The target was an Arm DNA-binding domain-containing protein from Bacteroidales, or possibly one domain of it: MATIKVKFRASSVEMKEGSLYYQVIHNRLARQVHTGYKLFPSEWDAGISEIVMDSGTEGGRRNYLLSVKTALAENLSRLRSIIAQQGCF

The starting binder was a nanobody: DVQLVESGGGLVNPGGSLRLSCAASGRTSSIKYVGWFRQAPGKEREFVVAINRDGSTSDAVSLEGRFTISRDNAKNTVYLQINSLRPEDTAVYYCASSQFEFDGADGGFWLYEYWGQGTLVTVSS

Predicted complex (target, then binder):
């Protein structure tokens, strides 16, 4: 059974966006799957592993964050499906 | 959907060389990785080499650099050059693709979405 978690890695450069990635653990191997999506640290709640938006998030940024939330859910489902399919071989 | 078709397998003498092709069709713009795997009779599928969309490559350390991957984007085709062939290289060779970019292509066959039917390489003993 594969374990898939969404993780955030902050940039070492102050005030710069960090990266979202999946951590996939399967068959005692860990892999980081790149998403290409970037967030500011204030947009990520590590305690619940979710993207957060407040009332101050401007429209363009809000649209971006919503699109990332949708893509993360879709890609997570796809990753689970691929791994389940290959596990049967 | 992506379809992958391998070709170029055959019978070769030890020490010889062979070039395999993997032609991709369908929604090829989604491909981030193309990798080559092989499976000898009675053995598990083994990673050989992969190429990222950016052209960077990763290969299995145990294969001592005898396997080289390259790509022709105009033809949507990835090639596997196999040099200094040995009897233990006898296997069915598969190409596979993934829409995901990930660290460590060498152990993550379960992250590859689409697979070809394979092409047989036989090295005489």
């Amino acid at each position: 059974m594969a374990t898939i978690k969404v993780k955030f890695r902050a940039s070492s450069v102050e005030m710069k966006e960090g990266s979202l990635y999946y951590q996939v653990i399967h068959n005692r191997l860990a892999r980081q799957v790149h998403t290409g999506y970037k967030l500011f640290p204030s947009e990520w709640d590590a305690g619940i592993s979710e993207i957060v938006m407040d009332s101050g998030t401007e429209g363009g940024r809000r649209n971006y964050l919503l699109s990332v939330k949708t893509a993360l859910a879709e890609n997570l489902s796809r990753l689970r499906s691929i791994i389940a399919q290959q596990g049967c071989f | 959907d992506v379809q992958l078709v391998e070709s170029g397998g055959g019978l070769v003498n030890p020490g010889g060389s062979l070039r395999l092709s993997c032609a991709a069709s369908g929604r090829t713009s989604s491909i981030k990785y193309v990798g080559w795997f092989r499976q000898a009779p009675g053995k598990e599928r083994e990673f050989v080499v992969a190429i990222n969309r950016d052209g960077s490559t990763s290969d299995a350390v145990s294969l001592e650099g005898r396997f080289t991957i390259s790509r022709d984007n105009a033809k949507n085709t990835v090639y596997l050059q196999i040099n200094s062939l040995r009897p233990e290289d006898t296997a069915v060779y598969y190409c596979a693709s993934s829409q995901f970019e990930f660290d460590g292509a060498d152990g993550g066959f379960w992250l590859y979405e689409y697979w070809g039917q394979g092409t047989l390489v036989t090295v005489s003993s």

Residues are numbered sequentially along each chain, not by an antibody scheme, so positions from 99 upward are always the binder's. All structures were computed, and every verdict on binding is a prediction from a modelled interface score, not a measurement.

The site on the target combined strand residues (Tyr22, Val24, His26 and Arg31 through His34) with helical ones (Asn75, Arg78, Leu79, Ile82, Ile83 and Gln86). The nanobody met it chiefly through CDR3. Phe100 lay against target Val33, Asn75, Arg78, Leu79 and Ile82, and Phe102, Trp110 and Leu111 covered adjoining surface. Glu101 and Asp103 paired their backbones with the target strand, while Asp106 and Glu113 formed salt bridges with target Arg31 and Arg78, respectively. This design was the first reference, the running best from which variants were made and against which they were judged.

Changing Asp103 to Ser and Asp106 to Ser gave a variant that was inferior by the score. Asp103 had hydrogen-bonded to target Gln32 and His34, and Asp106 had paired with Arg31. With the serines, the binder could not be placed reliably. Loss of negative charge near the arginine may have contributed.

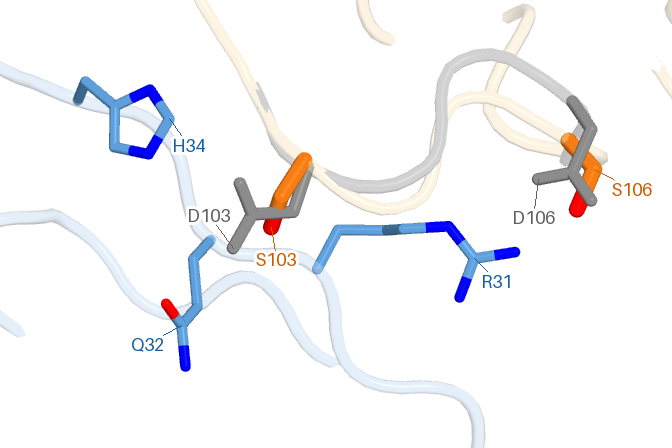
Asp103 to Ser and Asp106 to Ser beside target Arg31, Gln32 and His34, with old side chains gray, new ones orange and target residues blue. Here and below, any dashes link polar atoms that lie close in one sampled model; the discussion ignores those that don't recur across predictions.

Changing Gln99 to Ser and Asp103 to Glu gave a variant superior by the score, which became the reference. Where Gln99 had only grazed target Arg78, serine hydrogen-bonded to it, although Tyr114 lost its own bond to that arginine. Glu103 kept the backbone pairing with target Gln32 and rested against His34 instead of hydrogen-bonding to it. Either change could have supplied the gain.

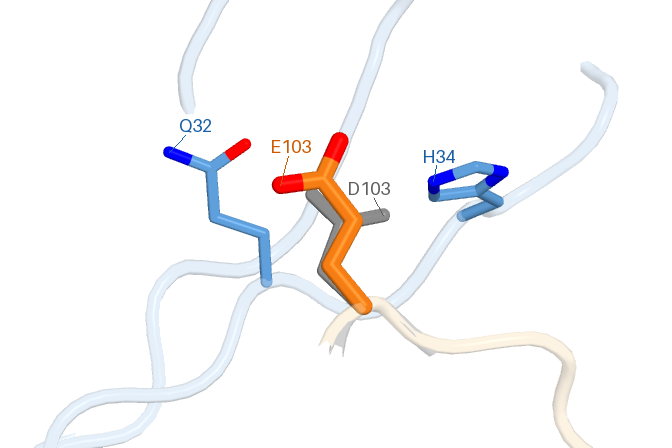
Asp103 to Glu, with target Gln32 and His34.

Phe102 to Tyr with Leu111 to Phe was far inferior by the score. Both original residues had contacted target Val33, the leucine also reaching Arg31, and the variant had no dependable binding geometry. This patch may have had little room for an added hydroxyl or a bulkier ring.

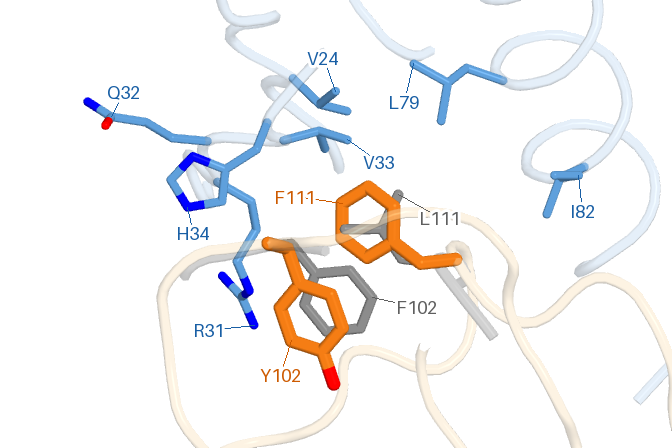
Leu111 to Phe and Phe102 to Tyr near target Val24, Arg31 through His34, Leu79 and Ile82.

A variant carrying Gly104 to Asp and Trp110 to Tyr proved inferior by the score. Tryptophan had spanned target Val24, His26, Arg31, Ile83 and Gln86, whereas tyrosine merely brushed Gln86 and Phe89, and Asp104 found no lasting partner. Leu111 also lost its packing, and new contacts, including a salt bridge from Glu103 to target Arg9, apparently did not compensate.

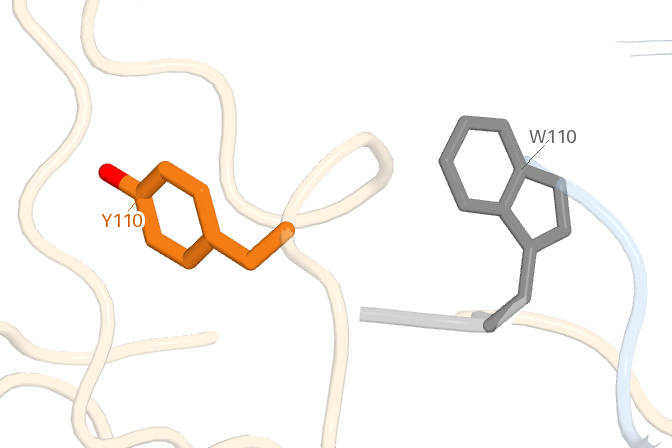
Trp110 to Tyr, with the old binder superposed on the new pose and no target residue near enough to draw.

Glu101 to Asp, Gly108 to Met and Trp110 to Tyr were together inferior by the score. Asp101 preserved the backbone bond to target His34, Met108 settled against Arg31, and Tyr110 kept the tryptophan's partners except Arg31. The cost may have lain in the packing lost elsewhere, as Phe100, Glu103 and Leu111 drew away from target Asn75, Gln32 and Arg31, respectively.

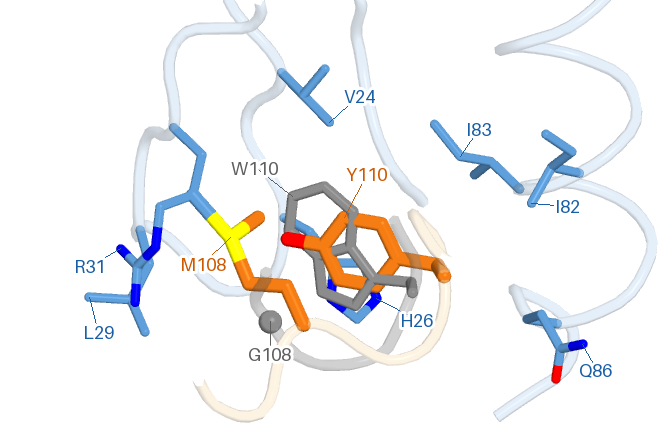
Trp110 to Tyr and Gly108 to Met among target residues including Val24, His26, Arg31, Ile83 and Gln86.

When Glu101 to Asp was paired with Gly104 to Asp, the result was inferior by the score. Position 101 still held target His34, and position 104 still only skimmed Arg31. Phe100 lost target Asn75 while Phe109 gained Gln86, differences that did not clearly explain the outcome.

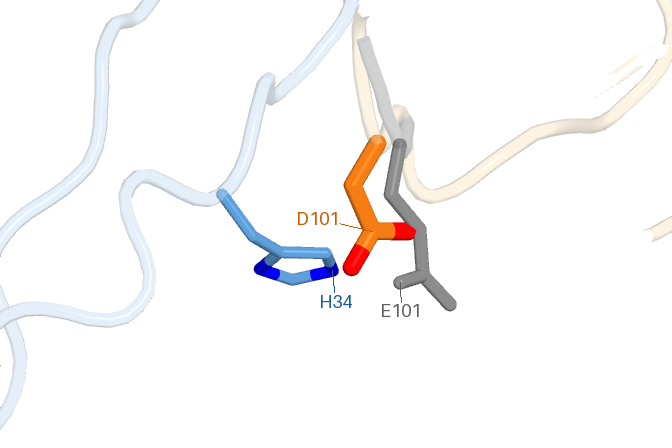
Glu101 to Asp beside target His34.

Ser99 to His with Glu103 to Arg was far inferior by the score. The reference residues had hydrogen-bonded to target Arg78 and Gln32, but the variant gave no trustworthy complex. Reversing a negative charge at an arginine-bearing site was a plausible cause, as was crowding by the histidine.

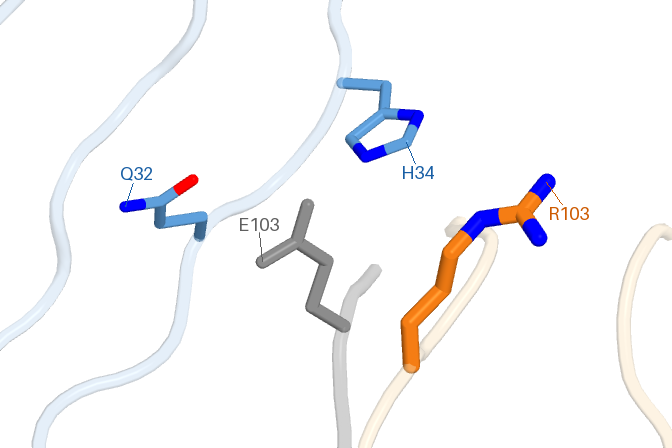
Glu103 to Arg near target Gln32 and His34, with the variant superposed on the reference pose.

Binder Tyr33 to His, in CDR1, combined with Glu101 to Asp and Trp110 to Tyr, was superior by the score, and all three changes entered the reference. Asp101 retained target His34. Tyr110 kept target Val24, His26 and Gln86, giving up Arg31 and Ile83 but reaching Cys88, while Leu111 took up Ile83 and Phe109 also met Cys88. The same two CDR3 changes had been inferior alongside Met108, so context evidently mattered. Binder residue 33 made no persistent target contact in either form, and any effect it had was presumably indirect.

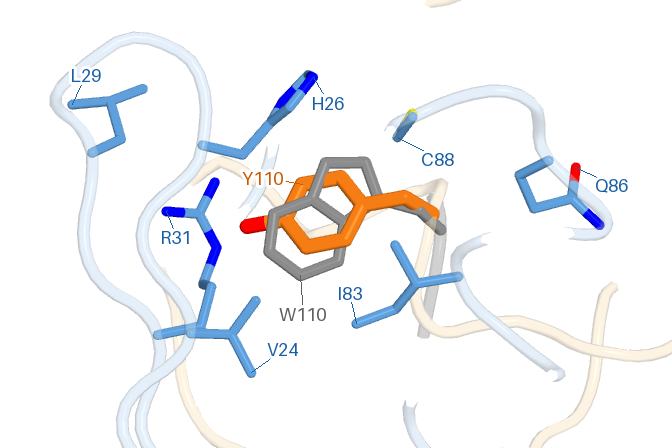
Trp110 to Tyr, with target Val24, His26, Leu29, Arg31, Ile83, Gln86 and Cys88.

Glu103 to Asp with Gly108 to Met was superior by the score and became the reference. The shorter Asp103 surrendered the hydrogen bonds to target Gln32 and His34. Methionine lay against target Arg31, which glycine had hardly reached, and Asp106 exchanged its salt bridge with that arginine for a backbone hydrogen bond. Methionine suits the aliphatic stem of an arginine, but it had also appeared in an inferior variant and could not be credited alone.

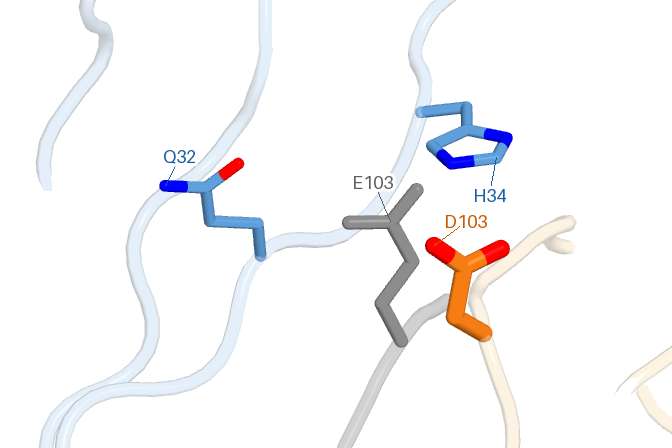
Glu103 to Asp, with target Gln32 and His34.

Changing Phe102 to Leu and Gly104 to Asp left the design far inferior by the score. Phe102 had covered target Val33, Gly104 had lacked a regular partner, and the variant could not be positioned with confidence. Loss of either the ring or glycine's backbone freedom might have unsettled the loop.

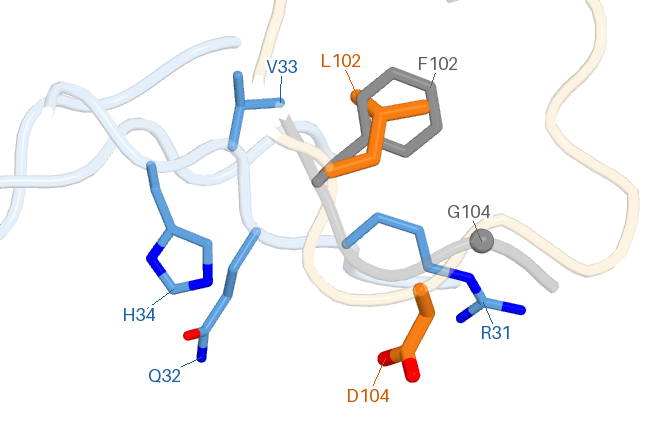
Phe102 to Leu and Gly104 to Asp along target Arg31 through His34.

The combination of Phe102 to Leu, Asp103 to Glu and Gly104 to Asp was also far inferior by the score. Leucine maintained contact with target Val33, Glu103 stayed marginal, and Asp104 hydrogen-bonded to the backbone of Gln32. However, Asp106 lost its bond to target Arg31 and Leu111 left Val33, suggesting that the new contact came at the expense of others.

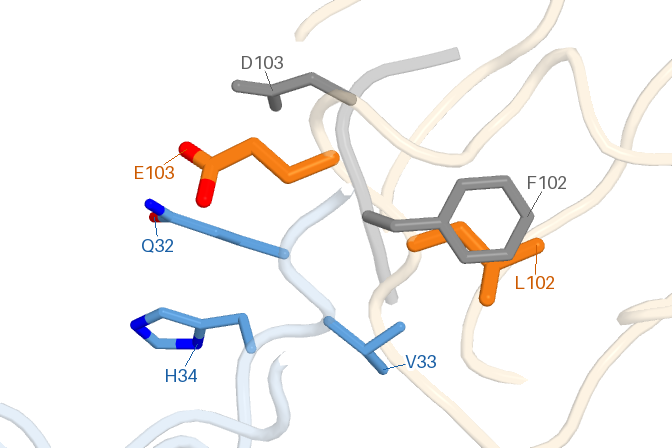
Phe102 to Leu and Asp103 to Glu, with target Gln32, Val33 and His34.

With Phe102 retained, Asp103 to Glu and Gly104 to Asp were still far inferior by the score. Glu103 recovered the backbone pairing with target Gln32, while Asp104 engaged nothing consistently. The binder shifted, Phe102 and Phe109 replaced Asp106 and Met108 at target Arg31, and Tyr110 left His26. A large decline therefore did not require the leucine.

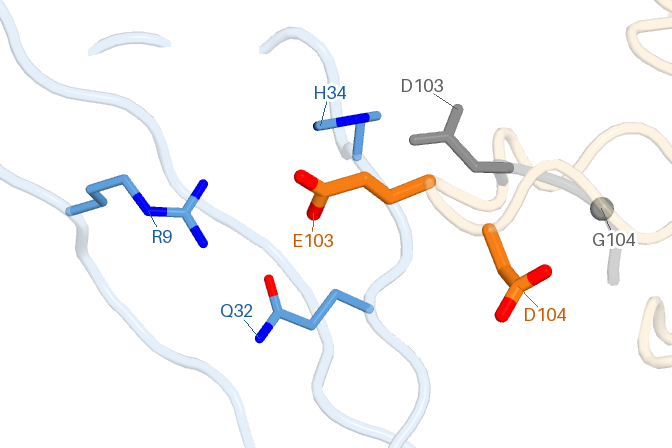
Asp103 to Glu and Gly104 to Asp, with target Arg9, Gln32 and His34.

Binder Val34 to Met, in CDR1, together with Asp103 to Glu and Gly104 to Asp, was likewise far inferior by the score. Neither the valine nor the methionine held the target. Glu103 again paired with target Gln32, and Asp104 now formed a salt bridge with Arg31, yet the binder shifted with the same losses. An added charge pair apparently could not offset the rearrangement.

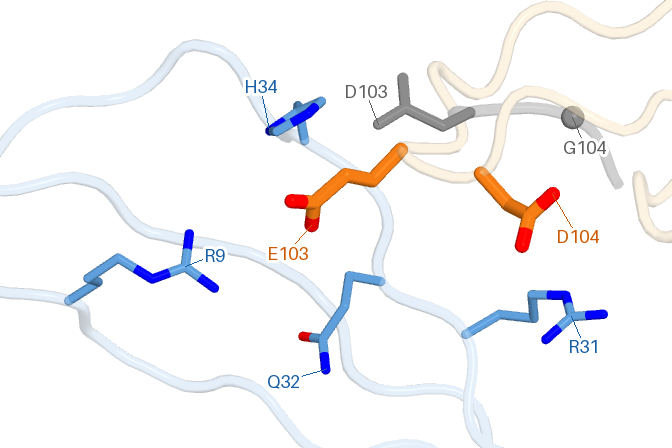
Asp103 to Glu and Gly104 to Asp, with target Arg9, Arg31, Gln32 and His34.

A variant with Ser99 to Gly, Phe100 to Tyr and Asp103 to Arg was far inferior by the score, and its placement was uncertain. Glycine removed the hydroxyl available to target Arg78, tyrosine added one where Phe100 had met a largely nonpolar surface, and arginine reversed the charge near target His34. Any of these could have been responsible.

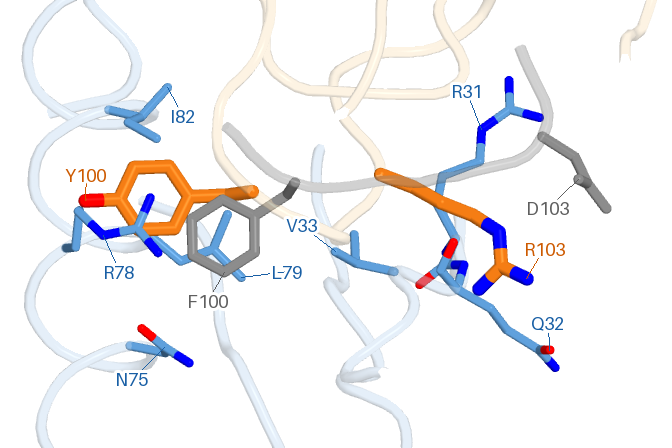
Phe100 to Tyr and Asp103 to Arg, superposed on the reference pose, near target Arg31 through Val33, Asn75, Arg78, Leu79 and Ile82.

Phe102 to Gln, Phe109 to Arg and Tyr110 to Gln produced a design inferior by the score. Position 102 traded target Val33 for a hydrogen bond to Arg31, and the previously unengaged position 109 bonded to the backbone of Gln86. Gln110 kept target Ile83 and Gln86 but not His26. Asp103 regained its strand bonds as Asp106 lost its own. The new polar contacts seemed not to repay the lost aromatic packing.

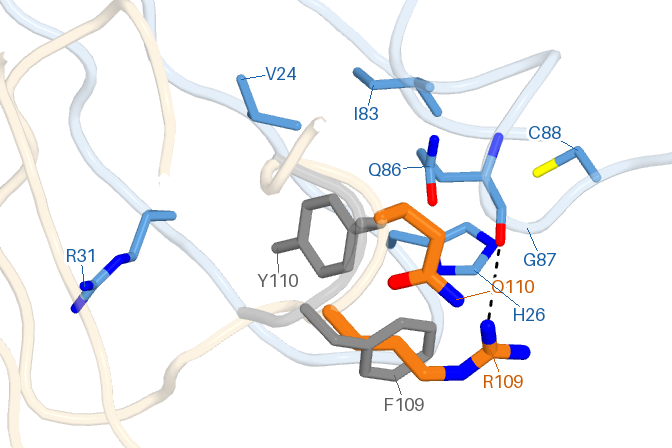
Tyr110 to Gln and Phe109 to Arg among target residues including His26, Arg31, Ile83 and Gln86.

Phe100 to Asn with Met108 to Asp was far inferior by the score. Phe100 had bridged the target's strand and helix, and Met108 had lain on Arg31. No reliable complex emerged, perhaps because the short polar replacements could not cover these surfaces, even with a charge complementary to the arginine.

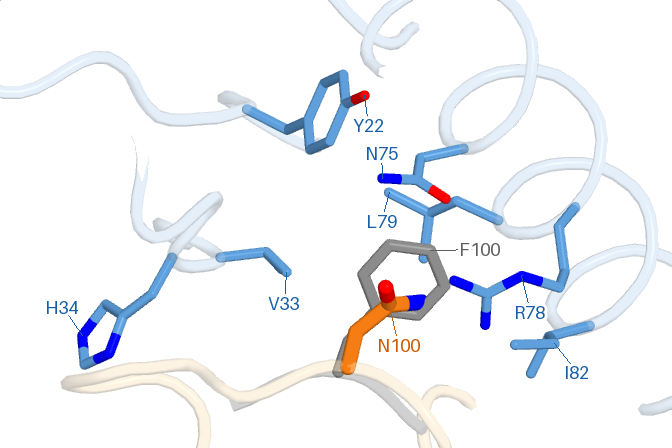
Phe100 to Asn, superposed on the reference pose, near target Tyr22, Val33, His34, Asn75, Arg78, Leu79 and Ile82.

The best design overall was the reference established by Glu103 to Asp and Gly108 to Met. It was far superior to the start by the score, with a confidently predicted interface. Position 103 had returned to its original aspartate, leaving binder His33, Ser99, Asp101, Met108 and Tyr110 as the net changes.

Its sequence was: DVQLVESGGGLVNPGGSLRLSCAASGRTSSIKHVGWFRQAPGKEREFVVAINRDGSTSDAVSLEGRFTISRDNAKNTVYLQINSLRPEDTAVYYCASSSFDFDGADGMFYLYEYWGQGTLVTVSS

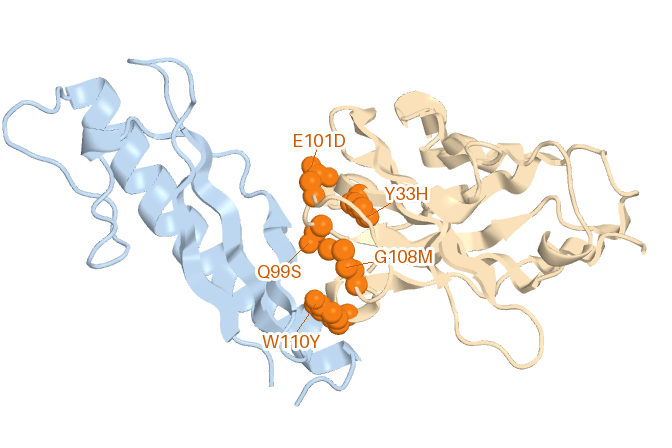
The whole final complex, with the target pale blue, the binder pale orange and side chains that differ from the start as orange spheres.

The predictions favored a CDR3 that covered the target's strands and helix with nonpolar side chains: Phe100 between Val33, Leu79 and Ile82, Phe102 and Leu111 on Val33, and an aromatic residue at 110 against His26, Ile83 and Gln86. Around this core they favored a small hydrogen-bonding residue at 99 for target Arg78, and backbone hydrogen bonds linking 101, 106 and 112 to His34, Arg31 and Gln86. Position 103 suited either acid depending on context, and the value of Met108 on target Arg31 appeared similarly conditional. They disfavored variants that replaced Phe100, Phe102 or Leu111, put serine or arginine at 103, or changed Gly104 to Asp, even where new polar contacts formed. Because every variant carried several changes, these preferences were clearer for combinations than for any single residue.